The starting design is an antibody Fv set against a bacterial lipoyl-binding domain-containing protein, with loops from both variable domains resting on a patch of strands and adjoining loops.

Target sequence: MPDLKLAFTAEELGAEKGLLVKWEKELGDWVRKHEVIAICQTNGRKISLKAPVQGVLQKILVEANAYFDAGTVLGILRTVMGGT

Starting design: VH: QVQLLESGGKLVKPGGSLRLSCAASGFTFSDYAMIWIRQAPGKGLEWISYISANGRAPIYADSLMGRFTISRDNAKNSLYLQMNSLRTEDTAVYYCARKDRRRIGGGVLILILDHWGQGTLVTVSS VL: DIVMTQSPLSLPVTPGEPASISCRSSQSVQTSNGNNYLEWYLQKPGQSPQLLIYLASNRASGVPDRFSGSGSGTDFTLKISRVEAEDAGVYYCMQSLSLPFTFGGGTKVEIK

Computed backbone of the complex, before any changes:
């Protein structure tokens, strides 16, 4: 499946909720593996949403300045592994 | 003065190939994602392809079935559409359009097609 | 792909009367912040399309206030409070939530 859900687990977030502070990438942008896609905050600490693989940011589901629950899908990355 | 000017549309036979160009001026072309949209005579708008500012990983409407390729040359301020295996249903006016790259209040990401070319007509007929 | 369905296909209007155009999406175009990724474009006769409304309800620069957009989720409406001759053309909705972006089939507004 070429689409990858971007989310934090509760363990990654270290909390039940986070704040999406800003997106560093726009819809349609190419992202490299480990590149920061968005800056988030939890319990006053910065946490970055990073691309687990290279791809294109296909969908943004949580906008800047919004709180989100752990496990919430923040966006969709279309992967480019082997032309799919 | 942002300007987009399409060219290359002409009459071609089914099964043929054609390359469209879109010349950009009045803005920093390499900063903007670009889009091809077509309109069959007397019909609606169909979004056919998208290419990011850096030219990587273009996206196509599924209806194209891999027959078209979008590309860009940022040094020449030009956007291209290579069309292969043309069919009569590909007859349309082809527009290039610029995606506005600005964020609006609260960092909201939007697609705004803020400038469109005047279009170039492709006719696919026996 | 998200399918956009417009109605009516054709809308003859007497100058000075209101017009209302409907657009429906096959999936919600709304995000968690309540923003709706839905745009309206007008294509006047012989011209390229031009942006009227973005994010369902915001008028683009230079668009008269007789144009208004409303709706959320999957159901959207463009209203023209008093149609003028220059408003003739084909109106398209477009969803901008998900790539590839998709258009409605269009609504032709004709001035009688």
């Amino acid at each position: 499946m070429p689409d990858l859900k971007l989310a934090f687990t509760a363990e990654e977030l270290g909390a039940e909720k986070g704040l999406l502070v800003k997106w560093e990438k726009e819809l349609g942008d190419w992202v490299r593996k480990h590149e920061v896609i968005a800056i988030c905050q939890t319990n006053g600490r910065k946490i970055s949403l990073k691309a687990p693989v290279q791809g294109v940011l296909q969908k943004i589901l949580v906008e800047a300045n919004a709180y989100f629950d752990a496990g919430t899908v923040l966006g969709i990355l279309r992967t480019v592994m082997g032309g799919t | 003065q942002v300007q987009l000017l399409e060219s290359g549309g002409k009459l071609v036979k089914p099964g043929g190939s054609l390359r469209l160009s879109c010349a950009a001026s009045g803005f920093t072309f390499s900063d903007y994602a670009m889009i091809w949209i077509r309109q069959a005579p007397g019909k609606g708008l169909e979004w056919i392809s998208y290419i990011s500012a850096n030219g990587r990983a273009p996206i196509y409407a599924d209806s194209l079935m891999g027959r078209f390729t979008i590309s860009r040359d940022n040094a020449k301020n030009s956007l291209y559409l290579q069309m292969n295996s043309l069919r009569t249903e590909d007859t349309a006016v082809y527009y290039c359009a610029r995606k506005d790259r600005r964020r609006i209040g609260g960092g909201v990401l939007i697609l705004i097609l803020d400038h469109w070319g005047q279009g170039t007509l492709v006719t696919v007929s026996s | 792909d998200i399918v956009m369905t417009q109605s009516p296909l054709s809308l003859p209007v007497t100058p000075g009367e209101p017009a209302s155009i409907s657009c429906r999406s096959s999936q919600s175009v709304q995000t968690s912040n309540g923003n709706n990724y839905l745009e309206w474009y007008l294509q006047k006769p012989g011209q390229s399309p031009q942006l009227l409304i973005y994010l369902a309800s915001n008028r683009a620069s230079g668009v008269p206030d007789r144009f208004s957009g409303s709706g959320s989720g999957t159901d959207f409406t463009l209203k023209i409070s008093r149609v003028e001759a220059e408003d003739a053309g084909v109106y398209y909705c477009m969803q901008s939530l998900s790539l590839p972006f998709t258009f409605g089939g269009g609504t032709k507004v004709e001035i009688k």

Numbering is sequential along each chain rather than by an antibody scheme. Binder residues are labelled VH or VL, and all others belong to the target. VH covers Glu26, Gly28, Trp30 and Val56, and also reaches Trp23 and Glu63. From VL, CDR-L1 meets the loop running from Leu61 to Ala64, while CDR-L3 lies against Leu27 and the strand residues Gln58 and Lys59. All structures and outcomes described here are predictions from models, untested by experiment. Each trial is compared with the reference, meaning the best design so far, which is initially the starting design.

The first trial is VL p.Leu99Ile, in CDR-L3, where the leucine rests on Leu27 and hydrogen-bonds to Gln58 through its backbone. The mutation is predicted to be tolerated, with no real advantage, and the reference stands. Isoleucine preserves both interactions and pairs backbone to backbone with Gln58, while small gains and losses occur elsewhere. An aliphatic side chain of equal size apparently does the same job.

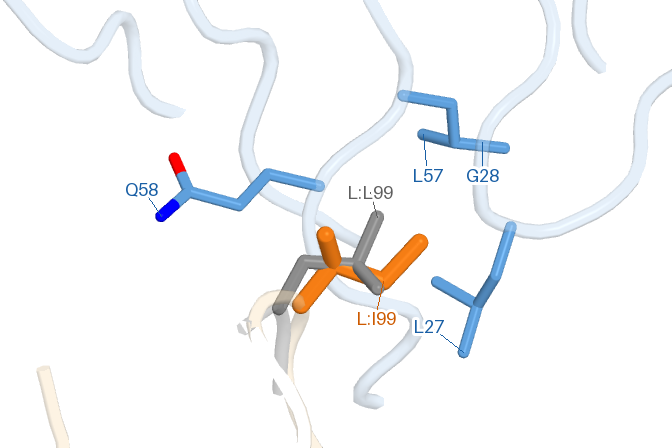
VL p.Leu99Ile near Leu27 and Gln58, with the old side chain in gray, the new one in orange and target residues in blue. Throughout, dashed lines are the polar contacts of just the one model drawn; some don't hold up in repeat predictions, and the text doesn't count them.

In CDR-L1, VL p.Tyr37Leu replaces a tyrosine that both lies against Glu63 and hydrogen-bonds to it. The variant ranks far lower. It has no reliable pose from which to read contacts, but leucine is shorter and lacks a hydroxyl, so it would probably leave the carboxylate short of a partner.

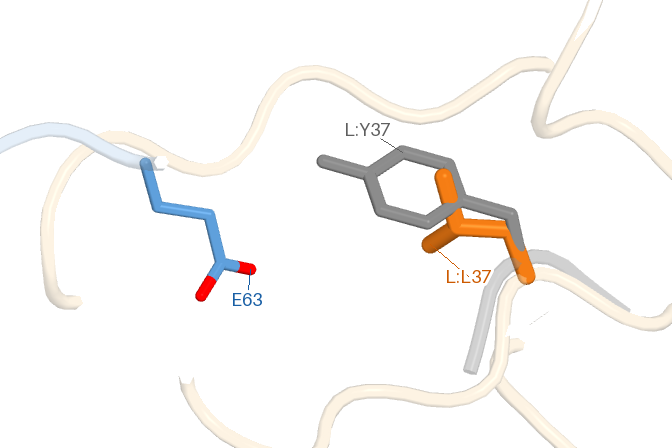
VL p.Tyr37Leu and the target's Glu63.

VL p.Leu99Tyr puts an aromatic ring in place of the leucine that touches Leu27 and Gln58. This is predicted to impair binding severely, and the Fv can no longer be placed with confidence. A plausible reading is that the larger, stiffer side chain is awkward to accommodate where the two backbones come close.

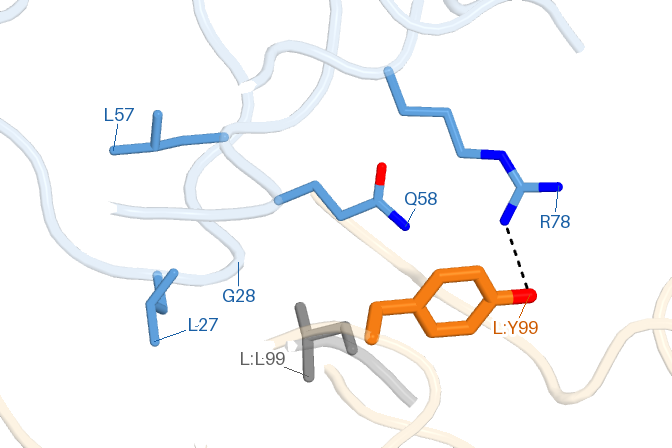
VL p.Leu99Tyr with Leu27, Gly28, Gln58 and Arg78.

Nearby in CDR-L3, VL p.Leu97Glu introduces an acid where leucine leans on Lys59. The modelled interaction gets much weaker, and no dependable pose emerges. Although glutamate could in principle pair with lysine, the leucine may be valuable as a nonpolar cover for the lysine's hydrocarbon stem. A carboxylate would be costly to strip of water in such a setting.

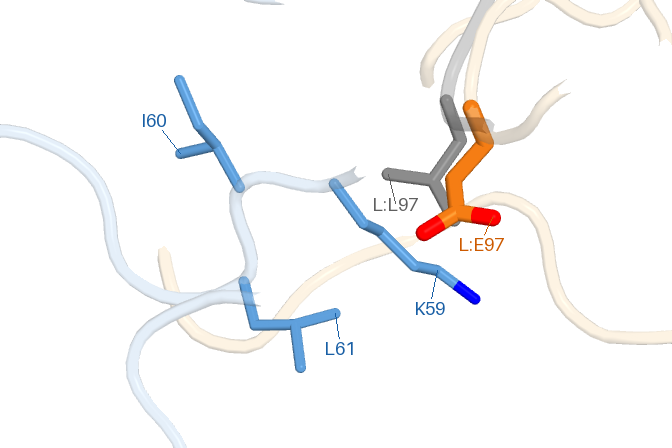
VL p.Leu97Glu, overlaid on the earlier design's pose, with Lys59, Ile60 and Leu61.

VH p.Ala57Leu enlarges a CDR-H2 residue whose methyl group sits against Trp30 and Val56. The mutation is predicted to be highly damaging, and it leaves the binding mode uncertain. Leucine suits these hydrophobic neighbours chemically, so the likely problem is space: alanine may already fill what is available.

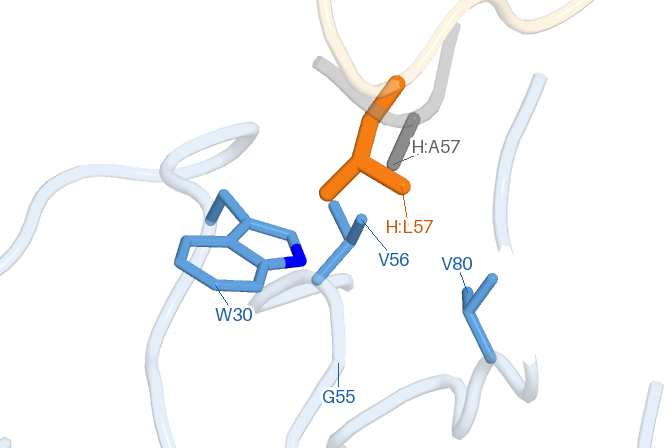
VH p.Ala57Leu with Trp30, Gly55, Val56 and Val80.

The next trial, VL p.Phe101Trp, alters the CDR-L3 ring that contacts Leu27. It ranks far below the reference, with no trustworthy arrangement of the complex. The broader indole may crowd Leu27 or the surrounding binder loops. The starting design remains the reference.

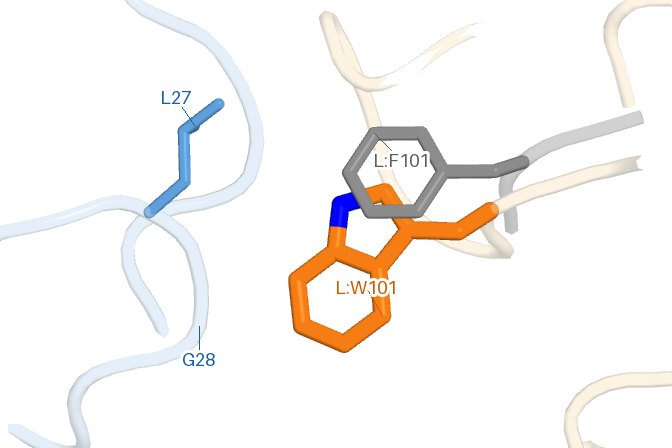
VL p.Phe101Trp beside Leu27 and Gly28.

VH p.Ala33Lys lengthens a CDR-H1 residue that makes no consistent contact with the target. It is predicted to improve binding and becomes the new reference. The lysine forms salt bridges with Glu26 and Asp29, and VL Asn33 gains a hydrogen bond to the Glu63 backbone. The benefit probably comes from spanning the gap to this acidic patch and giving it a polar partner, which alanine cannot do.

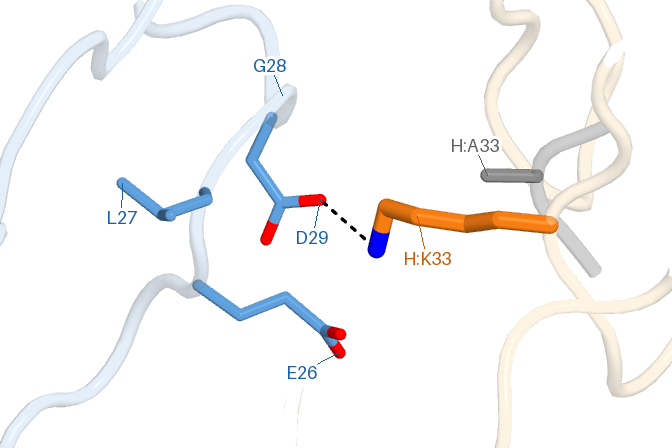
VH p.Ala33Lys with Glu26, Leu27, Gly28 and Asp29.

On this background, VL p.Ser96Phe replaces a CDR-L3 serine that only grazes Leu27. The variant ranks lower and is discarded. Phenylalanine makes no closer contact with Leu27, and VL Asn33 loses its bond to the Glu63 backbone. The added bulk may disturb the neighbouring loops while offering the target nothing in return.

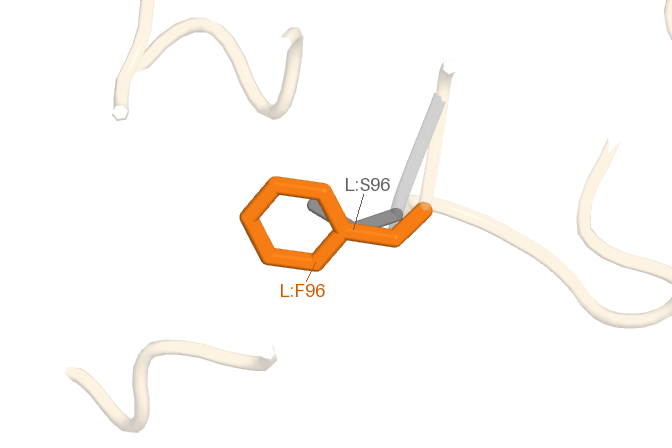
VL p.Ser96Phe, with no target residue near enough to be drawn.

VH p.Arg103Leu removes a charge from CDR-H3. This arginine hydrogen-bonds to the Trp23 backbone in the starting design but has no stable partner in the current reference. The ranking is essentially unchanged, and arginine stays. Leucine likewise finds no lasting contact, suggesting that the position contributes little on this background.

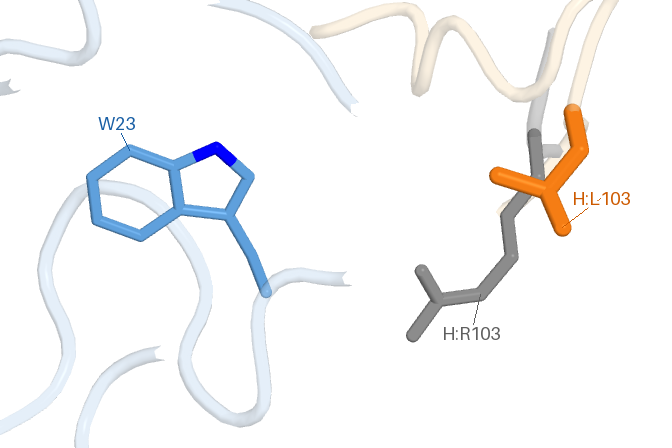
VH p.Arg103Leu and the target's Trp23.

VL p.Leu99Tyr is now tried in the presence of VH Lys33, where the leucine engages Gln58 through backbone hydrogen bonds. The modelled interaction gets weaker, though less drastically than before. Tyrosine keeps those bonds and spreads over Gly28, Val56 and Gln58, but VL Asn33 loses its hold on the Glu63 backbone. Fitting the ring may shift VL enough to outweigh the extra packing.

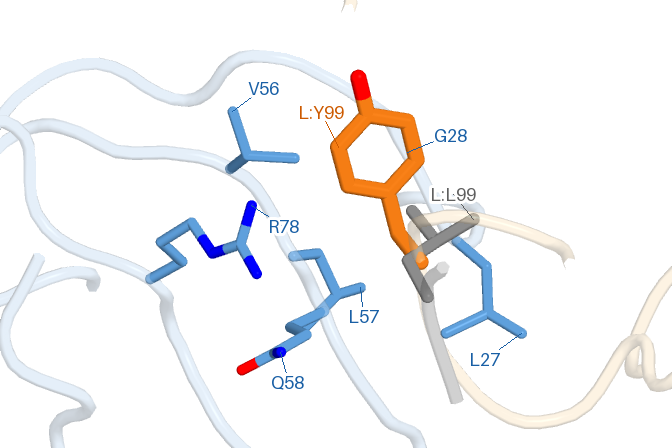
VL p.Leu99Tyr with Leu27, Gly28, Val56 and Gln58.

In CDR-H3, VH p.Val108Ile adds a carbon to a side chain that lies against Glu63. The mutation is predicted to be neutral and is not adopted. Isoleucine only brushes the glutamate, so this nonpolar contact with a charged residue seems to count for little.

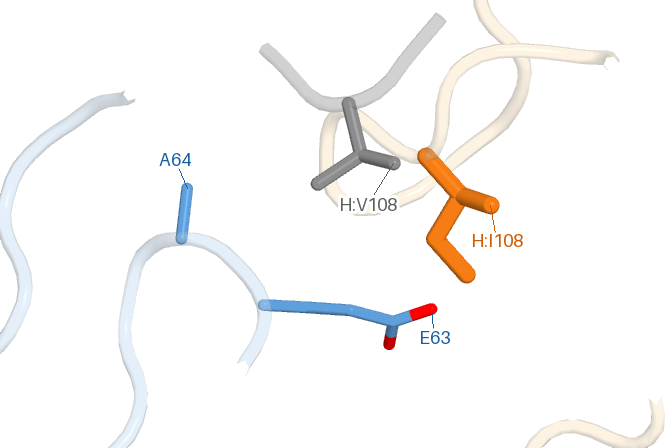
VH p.Val108Ile near Glu63 and Ala64.

VL p.Ser98Ala takes the hydroxyl from a CDR-L3 residue in contact with Lys59. Predicted binding hardly changes, and the reference keeps its serine. Alanine touches Lys59 in the same way, which implies that the hydroxyl is dispensable and a small side chain is sufficient.

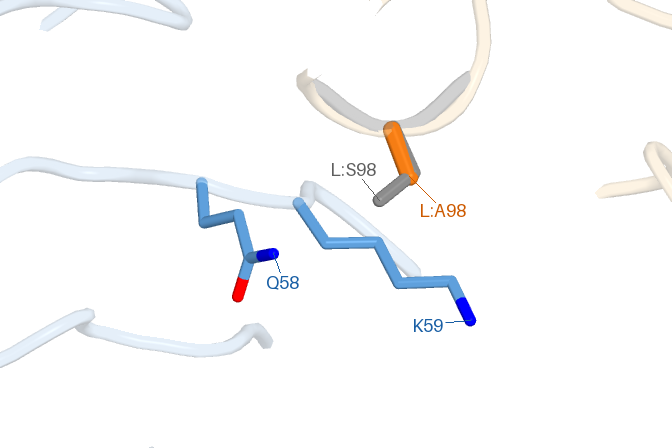
VL p.Ser98Ala beside Gln58 and Lys59.

VH p.Leu111Arg places a charged residue in CDR-H3 where leucine meets Leu27. The variant ranks far higher and takes over as the reference. Arginine still packs against Leu27, presumably through its aliphatic stem, while VH Ile59 loses contact with Val56. No new salt bridge appears, so the contacts do not explain the gain. Longer-range attraction to acidic residues such as Glu63 is possible but remains conjecture.

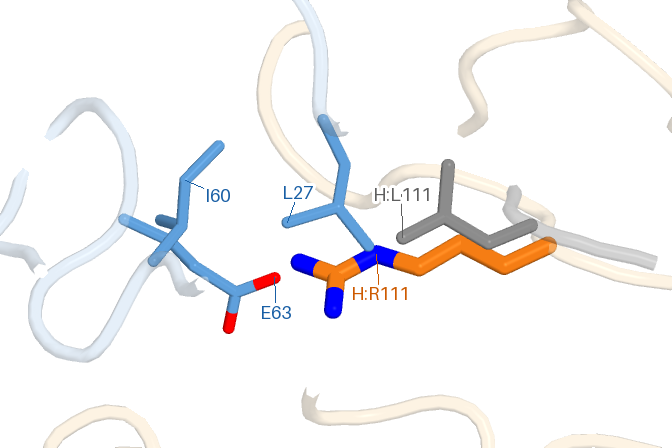
VH p.Leu111Arg with Leu27, Ile60 and Glu63.

In CDR-L1, VL p.Thr31Val swaps a hydroxyl for a methyl group on a residue that touches Leu61 and Glu63 and hydrogen-bonds to the latter. The mutation is predicted to be damaging and is dropped. Valine retains the packing but cannot make the hydrogen bond, and VL Asn33 also loses its bonds to the backbone of Glu63 and Ala64. Because the two side chains are so alike in shape, the hydroxyl is probably what steadies this polar network.

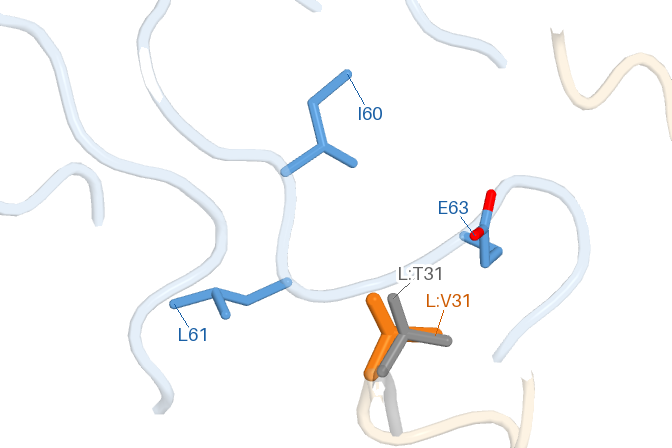
VL p.Thr31Val with Ile60, Leu61 and Glu63.

At the adjacent position, VL p.Ser32Leu replaces a serine that hydrogen-bonds to the Leu61 backbone through both its main chain and its side chain. The modelled interaction gets stronger, and the mutation joins VH Lys33 and VH Arg111 in the reference. Leucine keeps the main-chain bond and reaches Val62 and Phe68, while VH Arg103 picks up a salt bridge with Glu26. Covering that hydrophobic surface probably more than repays the loss of the serine hydroxyl.

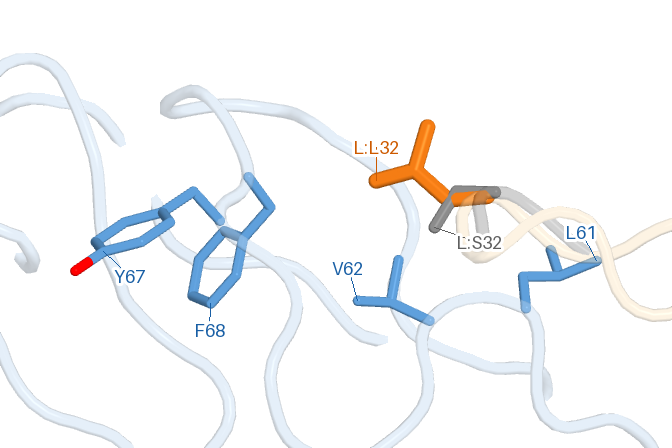
VL p.Ser32Leu with Leu61, Val62, Tyr67 and Phe68.

VL p.Leu99Ile is tested on this updated reference, whose leucine contacts Leu27 and pairs with the Gln58 backbone. The two designs rank about equally, so leucine stays. Isoleucine maintains these interactions and also packs against Gln58, but VH Tyr50 loses a hydrogen bond to the Leu27 backbone and VH Arg103 loses its salt bridge. The two isomers again appear interchangeable.

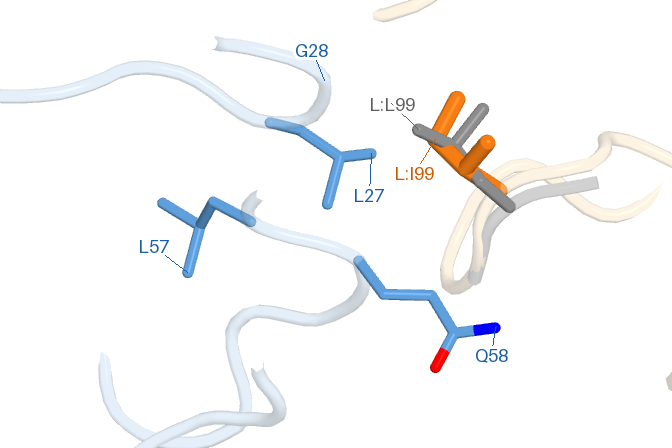
VL p.Leu99Ile with Leu27, Gly28, Leu57 and Gln58.

VH p.Lys33Tyr exchanges the lysine that bridges Glu26 and Asp29 for an uncharged aromatic residue. It is predicted to be tolerated without improving on the reference, which retains lysine. Tyrosine lies against Glu26 and hydrogen-bonds to Asp29, and the VH Arg103 salt bridge disappears. A positive charge therefore seems optional here, provided the side chain reaches the patch and can donate a hydrogen bond.

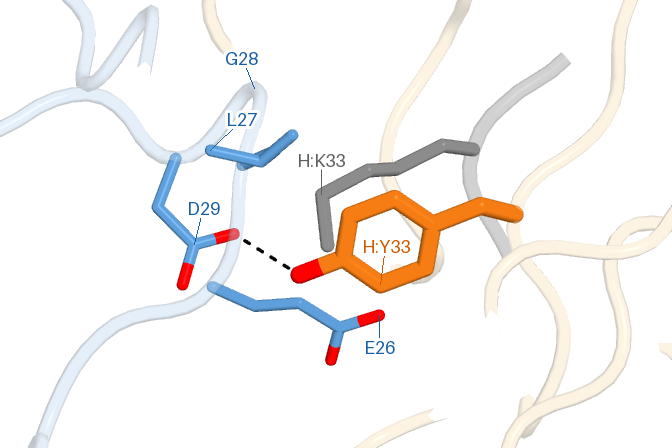
VH p.Lys33Tyr with Glu26, Leu27, Gly28 and Asp29.

In CDR-H2, VH p.Tyr50Trp changes a ring that covers Gly28 and hydrogen-bonds to the Leu27 backbone. The modelled interaction is about as strong as before, and the mutation is not carried forward. Tryptophan gives up the hydrogen bond but still covers Gly28. Glycine leaves the strand's backbone exposed, and either flat ring appears able to lie on it.

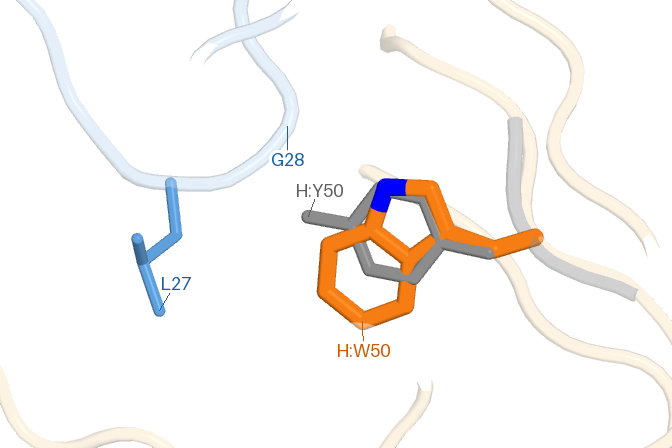
VH p.Tyr50Trp beside Leu27 and Gly28.

The best design overall carries VH p.Ala33Lys + p.Leu111Arg together with VL p.Ser32Leu. It ranks far higher than the starting design, and its interface is predicted with confidence.

Final design: VH: QVQLLESGGKLVKPGGSLRLSCAASGFTFSDYKMIWIRQAPGKGLEWISYISANGRAPIYADSLMGRFTISRDNAKNSLYLQMNSLRTEDTAVYYCARKDRRRIGGGVLIRILDHWGQGTLVTVSS VL: DIVMTQSPLSLPVTPGEPASISCRSSQSVQTLNGNNYLEWYLQKPGQSPQLLIYLASNRASGVPDRFSGSGSGTDFTLKISRVEAEDAGVYYCMQSLSLPFTFGGGTKVEIK

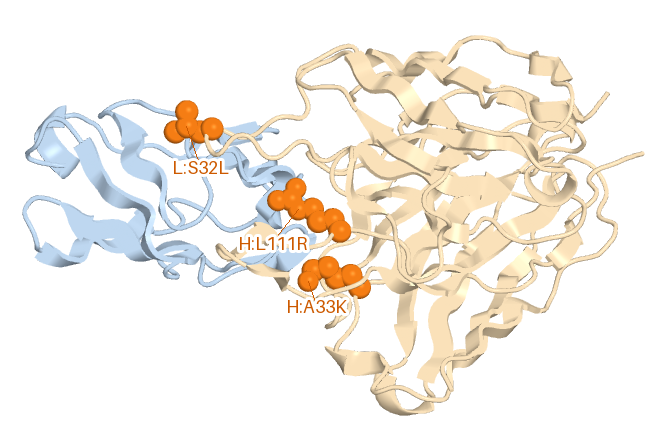
The whole final complex, with the target in pale blue, the binder in pale orange and side chains that differ from the start as orange spheres.

For this target, the predictions favor a binder that supplies hydrogen-bond donors to its acidic sites and closely fitted nonpolar groups to the surface around them. Glu63 and its loop are held by VL Thr31, Asn33, Asn35 and Tyr37, with the hydroxyl-bearing residues at VL 31 and 37 particularly worth preserving. Glu26 and Asp29 call for a long donor at VH 33, either lysine or tyrosine. Leucine at VL 32 covers Val62 and Phe68 while its backbone pairs with Leu61. Leu27 is best met by phenylalanine at VL 101, leucine or isoleucine at VL 99, whose backbone also pairs with Gln58, and arginine at VH 111, although the reason for that last preference is unresolved. Gly28 accepts tyrosine or tryptophan at VH 50, Trp30 suits the small alanine at VH 57, and Lys59 prefers leucine to glutamate at VL 97.

The models argue against extra bulk at VH 57 and at VL 96, 99 and 101, against removing the CDR-L1 hydroxyls that bond to Glu63, and against assuming that an opposite charge can replace nonpolar packing on a lysine. VH 103, VH 108 and VL 98 appear more permissive, although the substitutions tried there bring no predicted gain.